Side-chain changes in a minibinder against a DUF5104 protein

The target is a DUF5104 domain-containing protein from Eubacteriales, possibly a single domain of the full protein.

Target sequence: MKLKKLLTILTSGVIILCCSCSEKSKKQEKDMSFAESPEIMVCRVIDAIASDDEAAYNNCCSGIENSYNQSFDDIYEKYAMQCREFGIDYKTKRSAEDFNLYIYNDKRDTEGFVSFVAYLEDSELVKFHIKTQYDINKKGYCIEEIIPRNAGEAAAQQSYIKENYSSVDIDNIDYK

Starting minibinder sequence: GPGAIKDPRERRLALKPYARRLFPFYKAGQYEEAEAAARRMLPDLSEDLMKNFLVDARPDYLFGQ

Computed backbone of the complex, before any changes:
């Protein structure tokens, strides 16, 4: 009786270790659809677009069912259109680090929405307006909407960014 | 109206056409008039939700919607 209970305890200990390995194995494939900070999610999605990575884009944008997000083909075509307008070769693969990223400073949004503007390189060239939302079930930020924008009214945009946004240091963000 | 919608994502979706109604005011630099128009269009929004709406609508005009 006592010896069988001791063997059961030791067997349960082995099972616990096996379950731990299984859980560790599940965590090896990162869920790219949400993150603890919204900056991570924005870096992921602009990196996916600029590097022509449809699988990464779809993974990033899968966090909110029925979000406003465009198909990769549509968003990449708009990225390409913006690049051509400014004489930039969109087929040269780029990364999030090739963008200047700005986060909206207004903290009165109490519903977990965080807004960003991303410009390719140090200019008014290729840009995206990107919104994230906190998801209570995932306990993290998801991509809610990506809005490509042409450089119309560039001076007004830059003035508004200077007054209402903060620069994000992408080089210090572990988004991959 | 949008003020009765409890889910924040559904509410933001329902508010997008109202934000677009403010764009001519923003283009003309008429920010006080835009706010007055917003308050007339959306009398059922709480003050906190109205402030969230107005803050969101102006970047939507500037950066694309």
């Amino acid at each position: 009786m006592k010896l069988k209970k001791l063997l059961t305890i030791l067997t349960s200990g082995v099972i616990i270790l096996c379950c731990s390995c299984s859980e560790k194995s599940k965590k090896q494939e990162k869920d790219m659809s949400f993150a603890e900070s919204p900056e991570i999610m924005v870096c992921r999605v602009i990196d996916a677009i600029a590097s022509d990575d449809e699988a990464a884009y779809n993974n990033c944008c899968s966090g909110i069912e029925n979000s406003y997000n465009q198909s990769f083909d549509d968003i990449y075509e708009k990225y390409a259109m913006q690049c051509r307008e400014f004489g930039i070769d969109y087929k040269t693969k780029r990364s999030a680090e090739d963008f200047n990223l700005y986060i909206y400073n207004d903290k009165r949004d109490t519903e977990g929405f965080v807004s960003f503007v991303a410009y390719l390189e140090d200019s008014e060239l290729v840009k995206f307006h990107i919104k994230t939302q906190y998801d209570i079930n995932k306990k993290g930020y998801c991509i809610e909407e990506i809005i490509p924008r042409n450089a119309g009214e560039a001076a007004a945009q830059q003035s508004y960014i200077k007054e209402n946004y903060s620069s994000v240091d992408i080089d210090n963000i572990d988004y991959k | 109206g949008p003020g009765a919608i409890k889910d924040p994502r559904e509410r933001r979706l329902a508010l997008k056409p109202y934000a677009r109604r403010l764009f001519p005011f923003y283009k003309a630099g008429q920010y006080e008039e835009a706010e007055a128009a917003a308050r007339r269009m959306l009398p059922d929004l709480s003050e906190d939700l109205m402030k969230n709406f107005l803050v969101d609508a102006r970047p939507d005009y500037l950066f694309g919607q």

All structures here are computed, and the effect of each change is judged from a model's rating of the predicted interface rather than from measurement.

The first variant changes the starting binder, which serves as the baseline, by K16L and L54D. K16, in helix 1, forms a salt bridge with target E145 while lying near the like charge of target K131. L54, in helix 3, has no consistent contact with the target. The pair is predicted to be strongly deleterious, and the model cannot place the binder reliably. Losing the salt bridge could be responsible, as could putting a charge where leucine may support the binder's fold.

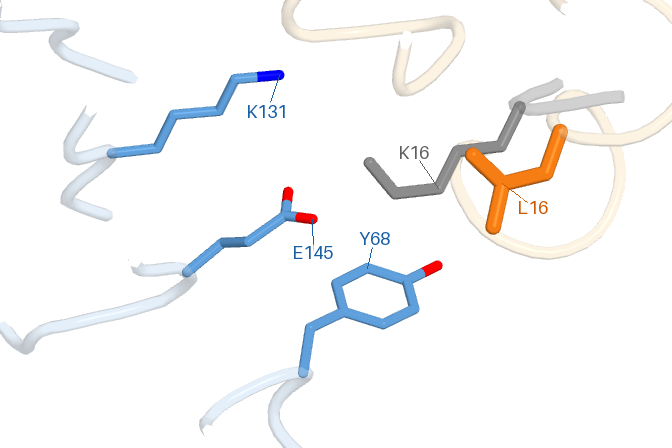
K16L overlaid on the baseline pose near target Y68, K131 and E145, with the old side chain gray, the new one orange and target residues blue. Dashes in these pictures mark polar contacts in a single prediction; the text follows the consensus of the predictions, so the two can differ.

The next variant combines R9E and F63I. Binder R9, in helix 1, rests against target I64 and Q133. F63, at the end of helix 3, nestles among target V117, H129, Q157, Y160, I161 and Y165. Predicted affinity is much lower, and no dependable pose emerges. A smaller, branched isoleucine may fill this largely hydrophobic pocket poorly, but the charge reversal at position 9 could matter as much.

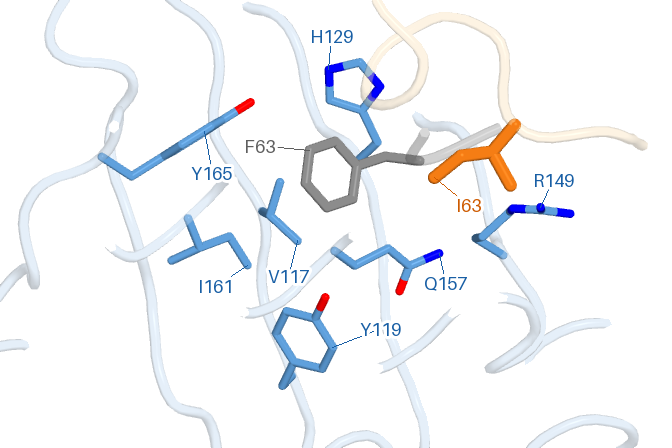
F63I overlaid on the baseline pose among target V117, H129, Q157, I161 and Y165.

L13R replaces a helix 1 leucine that lies against target Y68. This variant is inferior by the score. The arginine only grazes Y68, while binder R9 gains a salt bridge with target D135. The weaker contact need not be the cause: another positive charge may be unwelcome on a helix face that already carries R9, R12 and K16.

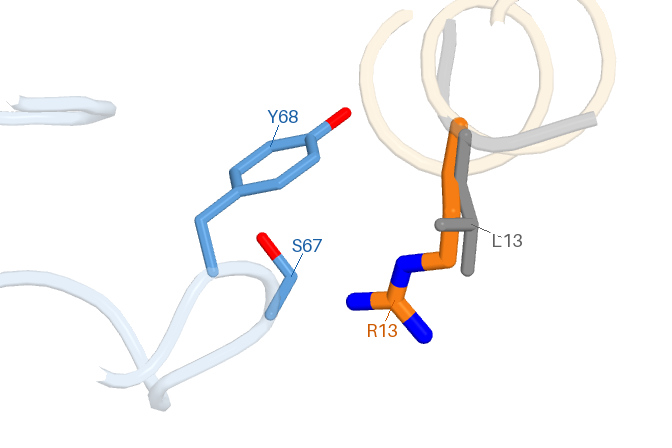
L13R beside target S67 and Y68.

R9E, L54Q and D56S are then applied together. In the baseline, R9 touches target I64 and Q133, L54 has no lasting target contact, and D56 in helix 3 pairs with target K131. The combination is predicted to be highly deleterious, leaving the binding mode uncertain. Both variants containing R9E fare badly, perhaps because glutamate is repelled by nearby target D135, but neither tests it alone.

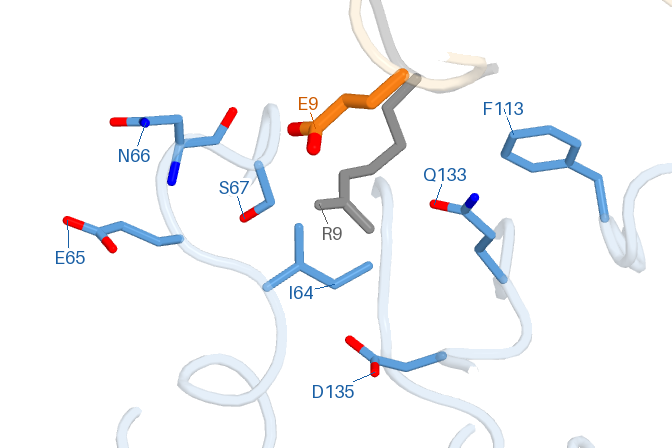
R9E overlaid on the baseline pose near target I64, S67, Q133 and D135.

Another variant pairs D56Y with Q65G. Binder D56 makes the salt bridge to target K131, and the terminal Q65 brushes target K131, E145 and I147. Predicted affinity is higher, and both changes enter the baseline. Y56 lies against target Y104 and F113, while G65 stays only lightly in touch with K131 and I147. Packing among aromatic rings plausibly repays the loss of a salt bridge that must compete with water, although this variant cannot divide the credit between its changes.

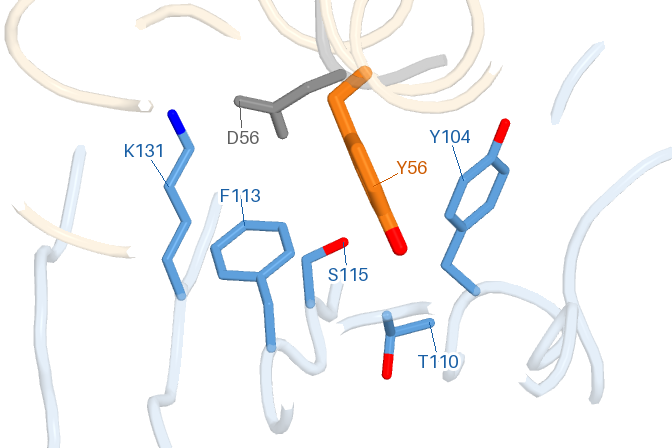
D56Y among target Y104, F113, S115 and K131.

P59Q alters a proline in helix 3 that contacts target Y104. The change is predicted to be beneficial and is kept. The glutamine makes only glancing contacts, with target Y104, F113, S115, H129, Y160 and Y165, so packing does not clearly explain the gain. Glutamine may help by restoring the backbone NH that proline lacks, or by offering an amide to the hydroxyl groups around it.

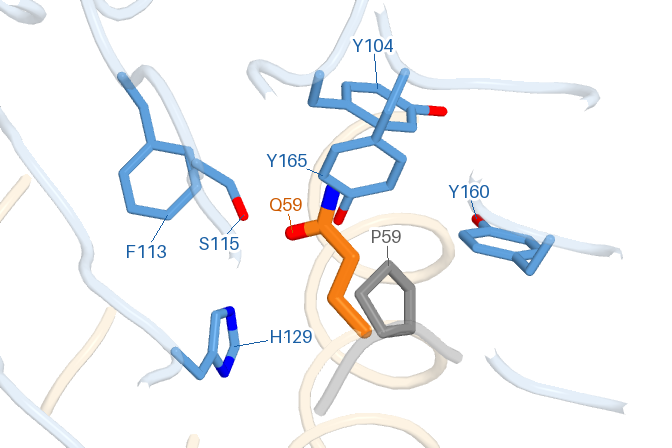
P59Q near target Y104, S115, H129, Y160 and Y165.

L13I exchanges the binder leucine against target Y68 for its isomer. The result is predicted to be neutral, and the baseline keeps leucine. Isoleucine has no persistent target contact, which suggests that touching Y68 contributes little. The earlier penalty for L13R therefore more likely comes from arginine's own charge or length.

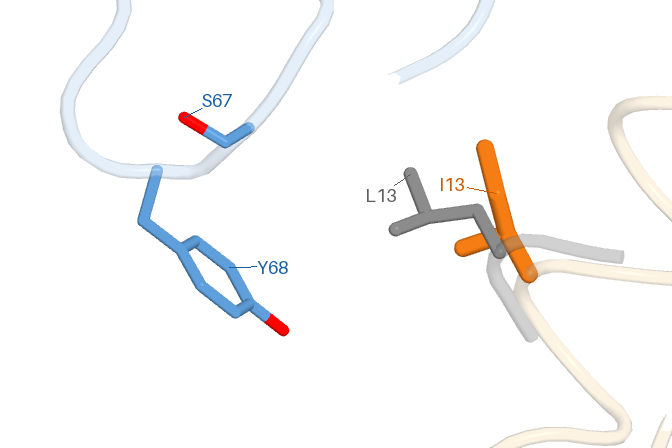
L13I beside target S67 and Y68.

The next changes are R9N, Y61F and G64F. In the current baseline, R9 lies against target Q133 and E144 and forms a salt bridge with D135. Binder Y61 skims target E153, and the backbone of G64, just past helix 3, hydrogen-bonds to target H129. By the score, the variant is far inferior. N9 touches and hydrogen-bonds to D135, F61 makes no regular contact, and F64 rests on target I147. Binder Q59 and L62 gain contacts with target Y160 and Q157, respectively, but K16 loses its salt bridge to target E145 and F63 loses target Y165. Such scattered effects suggest that the binder has shifted, with no one change clearly responsible.

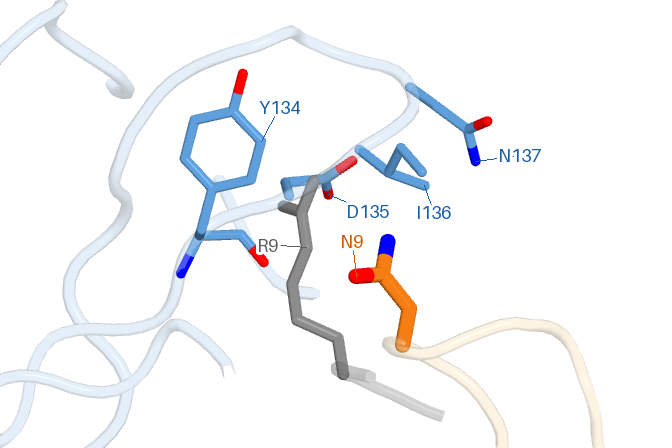
R9N near target Y134, D135, I136 and N137, with the earlier binder overlaid on the variant's pose.

L13I now returns alongside D48R and L49D, both in helix 3. Binder L13 contacts target Y68, D48 has no stable target partner, and L49 just reaches target E111. This variant is superior by the score and becomes the baseline with all three changes. R48 lies along target D109 and E111 and forms salt bridges with both. I13 again lacks a regular contact, and D49 sits near the like charge of E111. Matching the acidic loop with arginine is the likeliest source of the gain, since L13I was neutral alone, though D48R is not isolated.

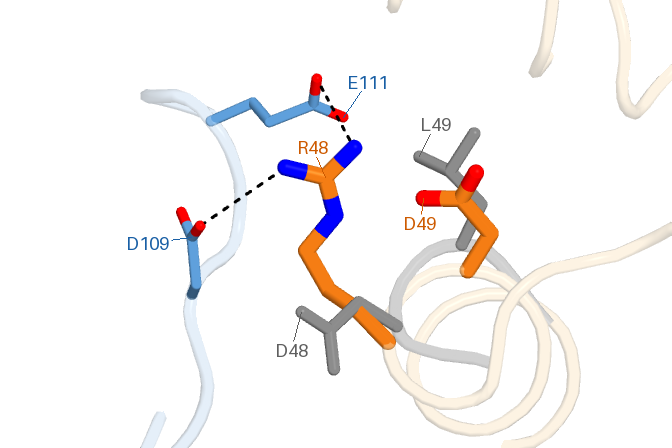
D48R and L49D beside target D109 and E111.

R12L replaces a helix 1 arginine that lies on target F113, hydrogen-bonds to Q133 and forms a salt bridge with E144. Predicted affinity falls steeply. Leucine retains the F113 contact but makes neither polar interaction. Binder R9 picks up a salt bridge to E144 and Q59 a hydrogen bond to target Y165, without making up the loss. The site appears to need arginine's charged, hydrogen-bonding tip as well as its nonpolar stem.

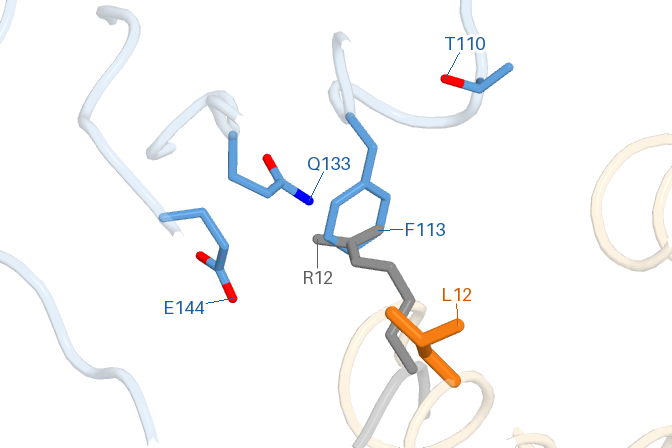
R12L among target T110, F113, Q133 and E144.

R11F changes the neighboring binder arginine, which pairs with target E111. It is predicted to be deleterious. The phenylalanine finds no consistent partner. Binder N52 and V55 lose contacts with target R108, although N52 now touches T110, and Q59 trades a hydrogen bond with target S115 for one with Y165. The salt bridge probably helps hold the acidic loop against the binder, a role an uncharged ring cannot fill.

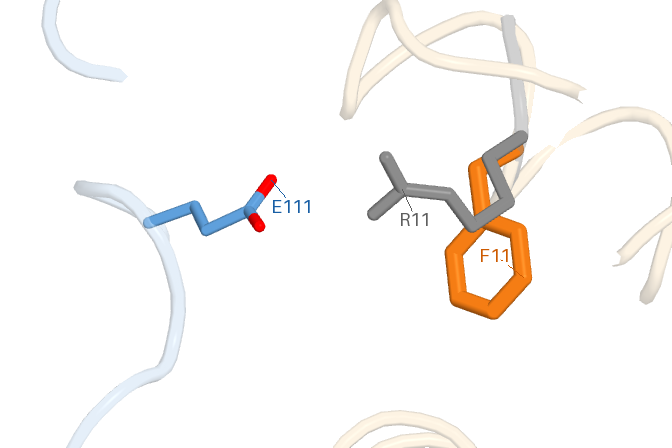
R11F beside target E111.

R48A, Q59G and F63N all fall in helix 3. Binder R48 bridges target D109 and E111, Q59 hydrogen-bonds to target S115, and F63 fills the pocket lined by target V117, Y160, I161 and their neighbors. Together the changes are predicted to be severely deleterious, and the model settles on no reliable arrangement. Removing a charge, introducing a helix-weakening glycine and making a pocket residue polar could each contribute.

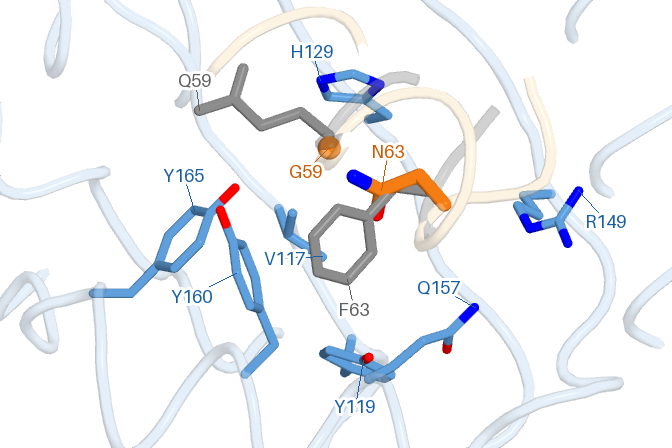
F63N and Q59G overlaid on the baseline pose near target V117, H129, Y160 and Y165.

Y56D restores the starting residue where the binder's tyrosine now lies against target F113. The variant ranks as inferior. Aspartate still touches F113 but does not recover its salt bridge with target K131. New interactions between binder R9, N52 and Q59 and target E144, R108 and Y160, respectively, do not compensate. This single change supports a contribution from Y56 itself, probably because a ring suits the face of F113 better than a carboxylate does.

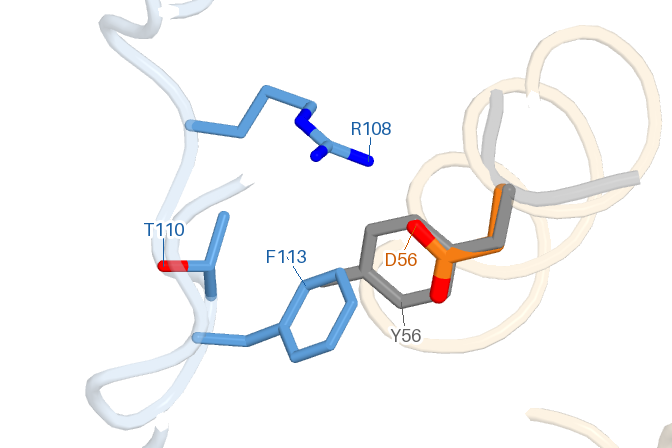
Y56D near target R108, T110 and F113.

K16E, D49W and Y56F follow. Binder K16 pairs with target E145 near K131, D49 lies close to target E111, and Y56 contacts target F113. Predicted affinity is far lower. E16 now faces the like charge of E145, W49 hydrogen-bonds to E111, and F56 touches F113 and target T110. Binder R9 and Q59 gain interactions, while N52 loses its hydrogen bond to target R108. Turning attraction into repulsion at position 16 is the most plausible cause, consistent with the variant containing K16L, but the other changes may share the blame.

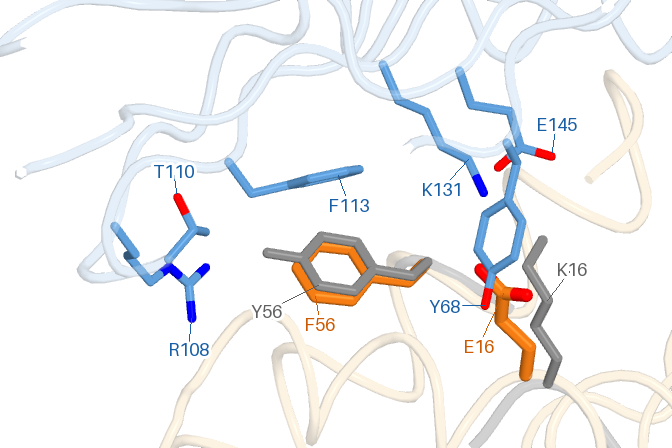
K16E and Y56F near target T110, F113, K131 and E145.

L62D replaces a helix 3 leucine that rests on target A156 and Y160 and makes a backbone hydrogen bond to Q157. The model predicts a strongly deleterious effect. Aspartate keeps only the Y160 contact. Binder Q59 loses its bond to target S115, while the F63 backbone gains one to target K127. A short, charged side chain probably covers this nonpolar helix surface poorly and pays a cost for shedding water.

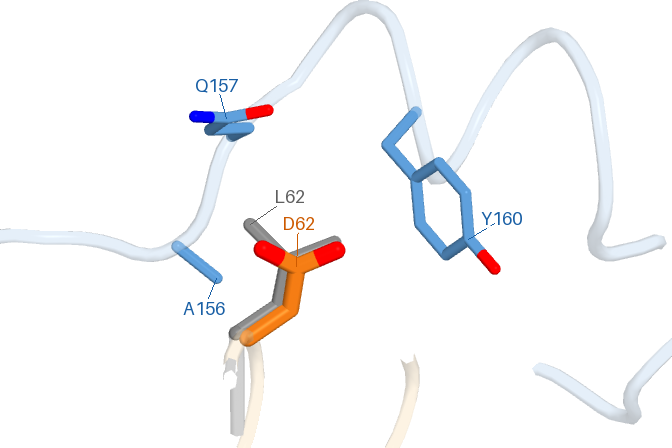
L62D against target A156, Q157 and Y160.

The best design overall carries L13I, D48R, L49D, D56Y, P59Q and Q65G. It is far superior to the start by the score, and its interface is predicted with confidence.

Final sequence: GPGAIKDPRERRIALKPYARRLFPFYKAGQYEEAEAAARRMLPDLSERDMKNFLVYARQDYLFGG

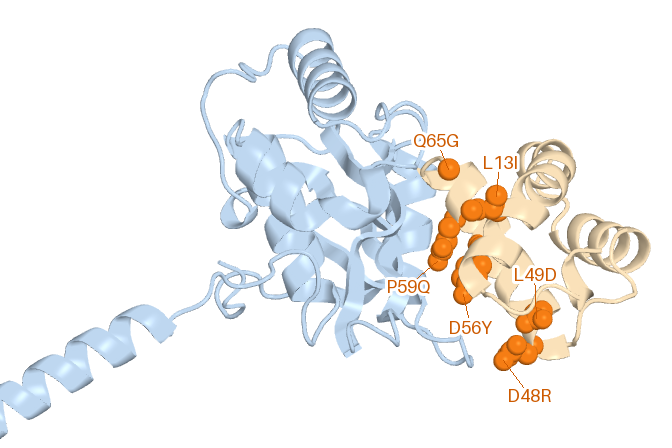
The final complex, with the target pale blue, the binder pale orange and side chains that differ from the start as orange spheres.

Against this target, the predictions favor positive charge facing its acidic residues. Single changes support binder R12, which reaches target E144 and Q133, and R11, which pairs with target E111. Binder R48 against target D109 and E111, K16 against target E145, and arginine at position 9 also appear favorable, but were changed only in combination.

Along helix 3, the predictions favor tyrosine at position 56 against target F113, glutamine over proline at 59 near target S115, and leucine at 62 on target A156 and Y160. Phenylalanine at 63 appears to suit the adjoining pocket, though it too was never changed alone. Position 13 accepts leucine or isoleucine. The changes to avoid are nonpolar replacements for R11 or R12, aspartate at 56 or 62, arginine at 13 and, less certainly, acidic side chains at 9 or 16.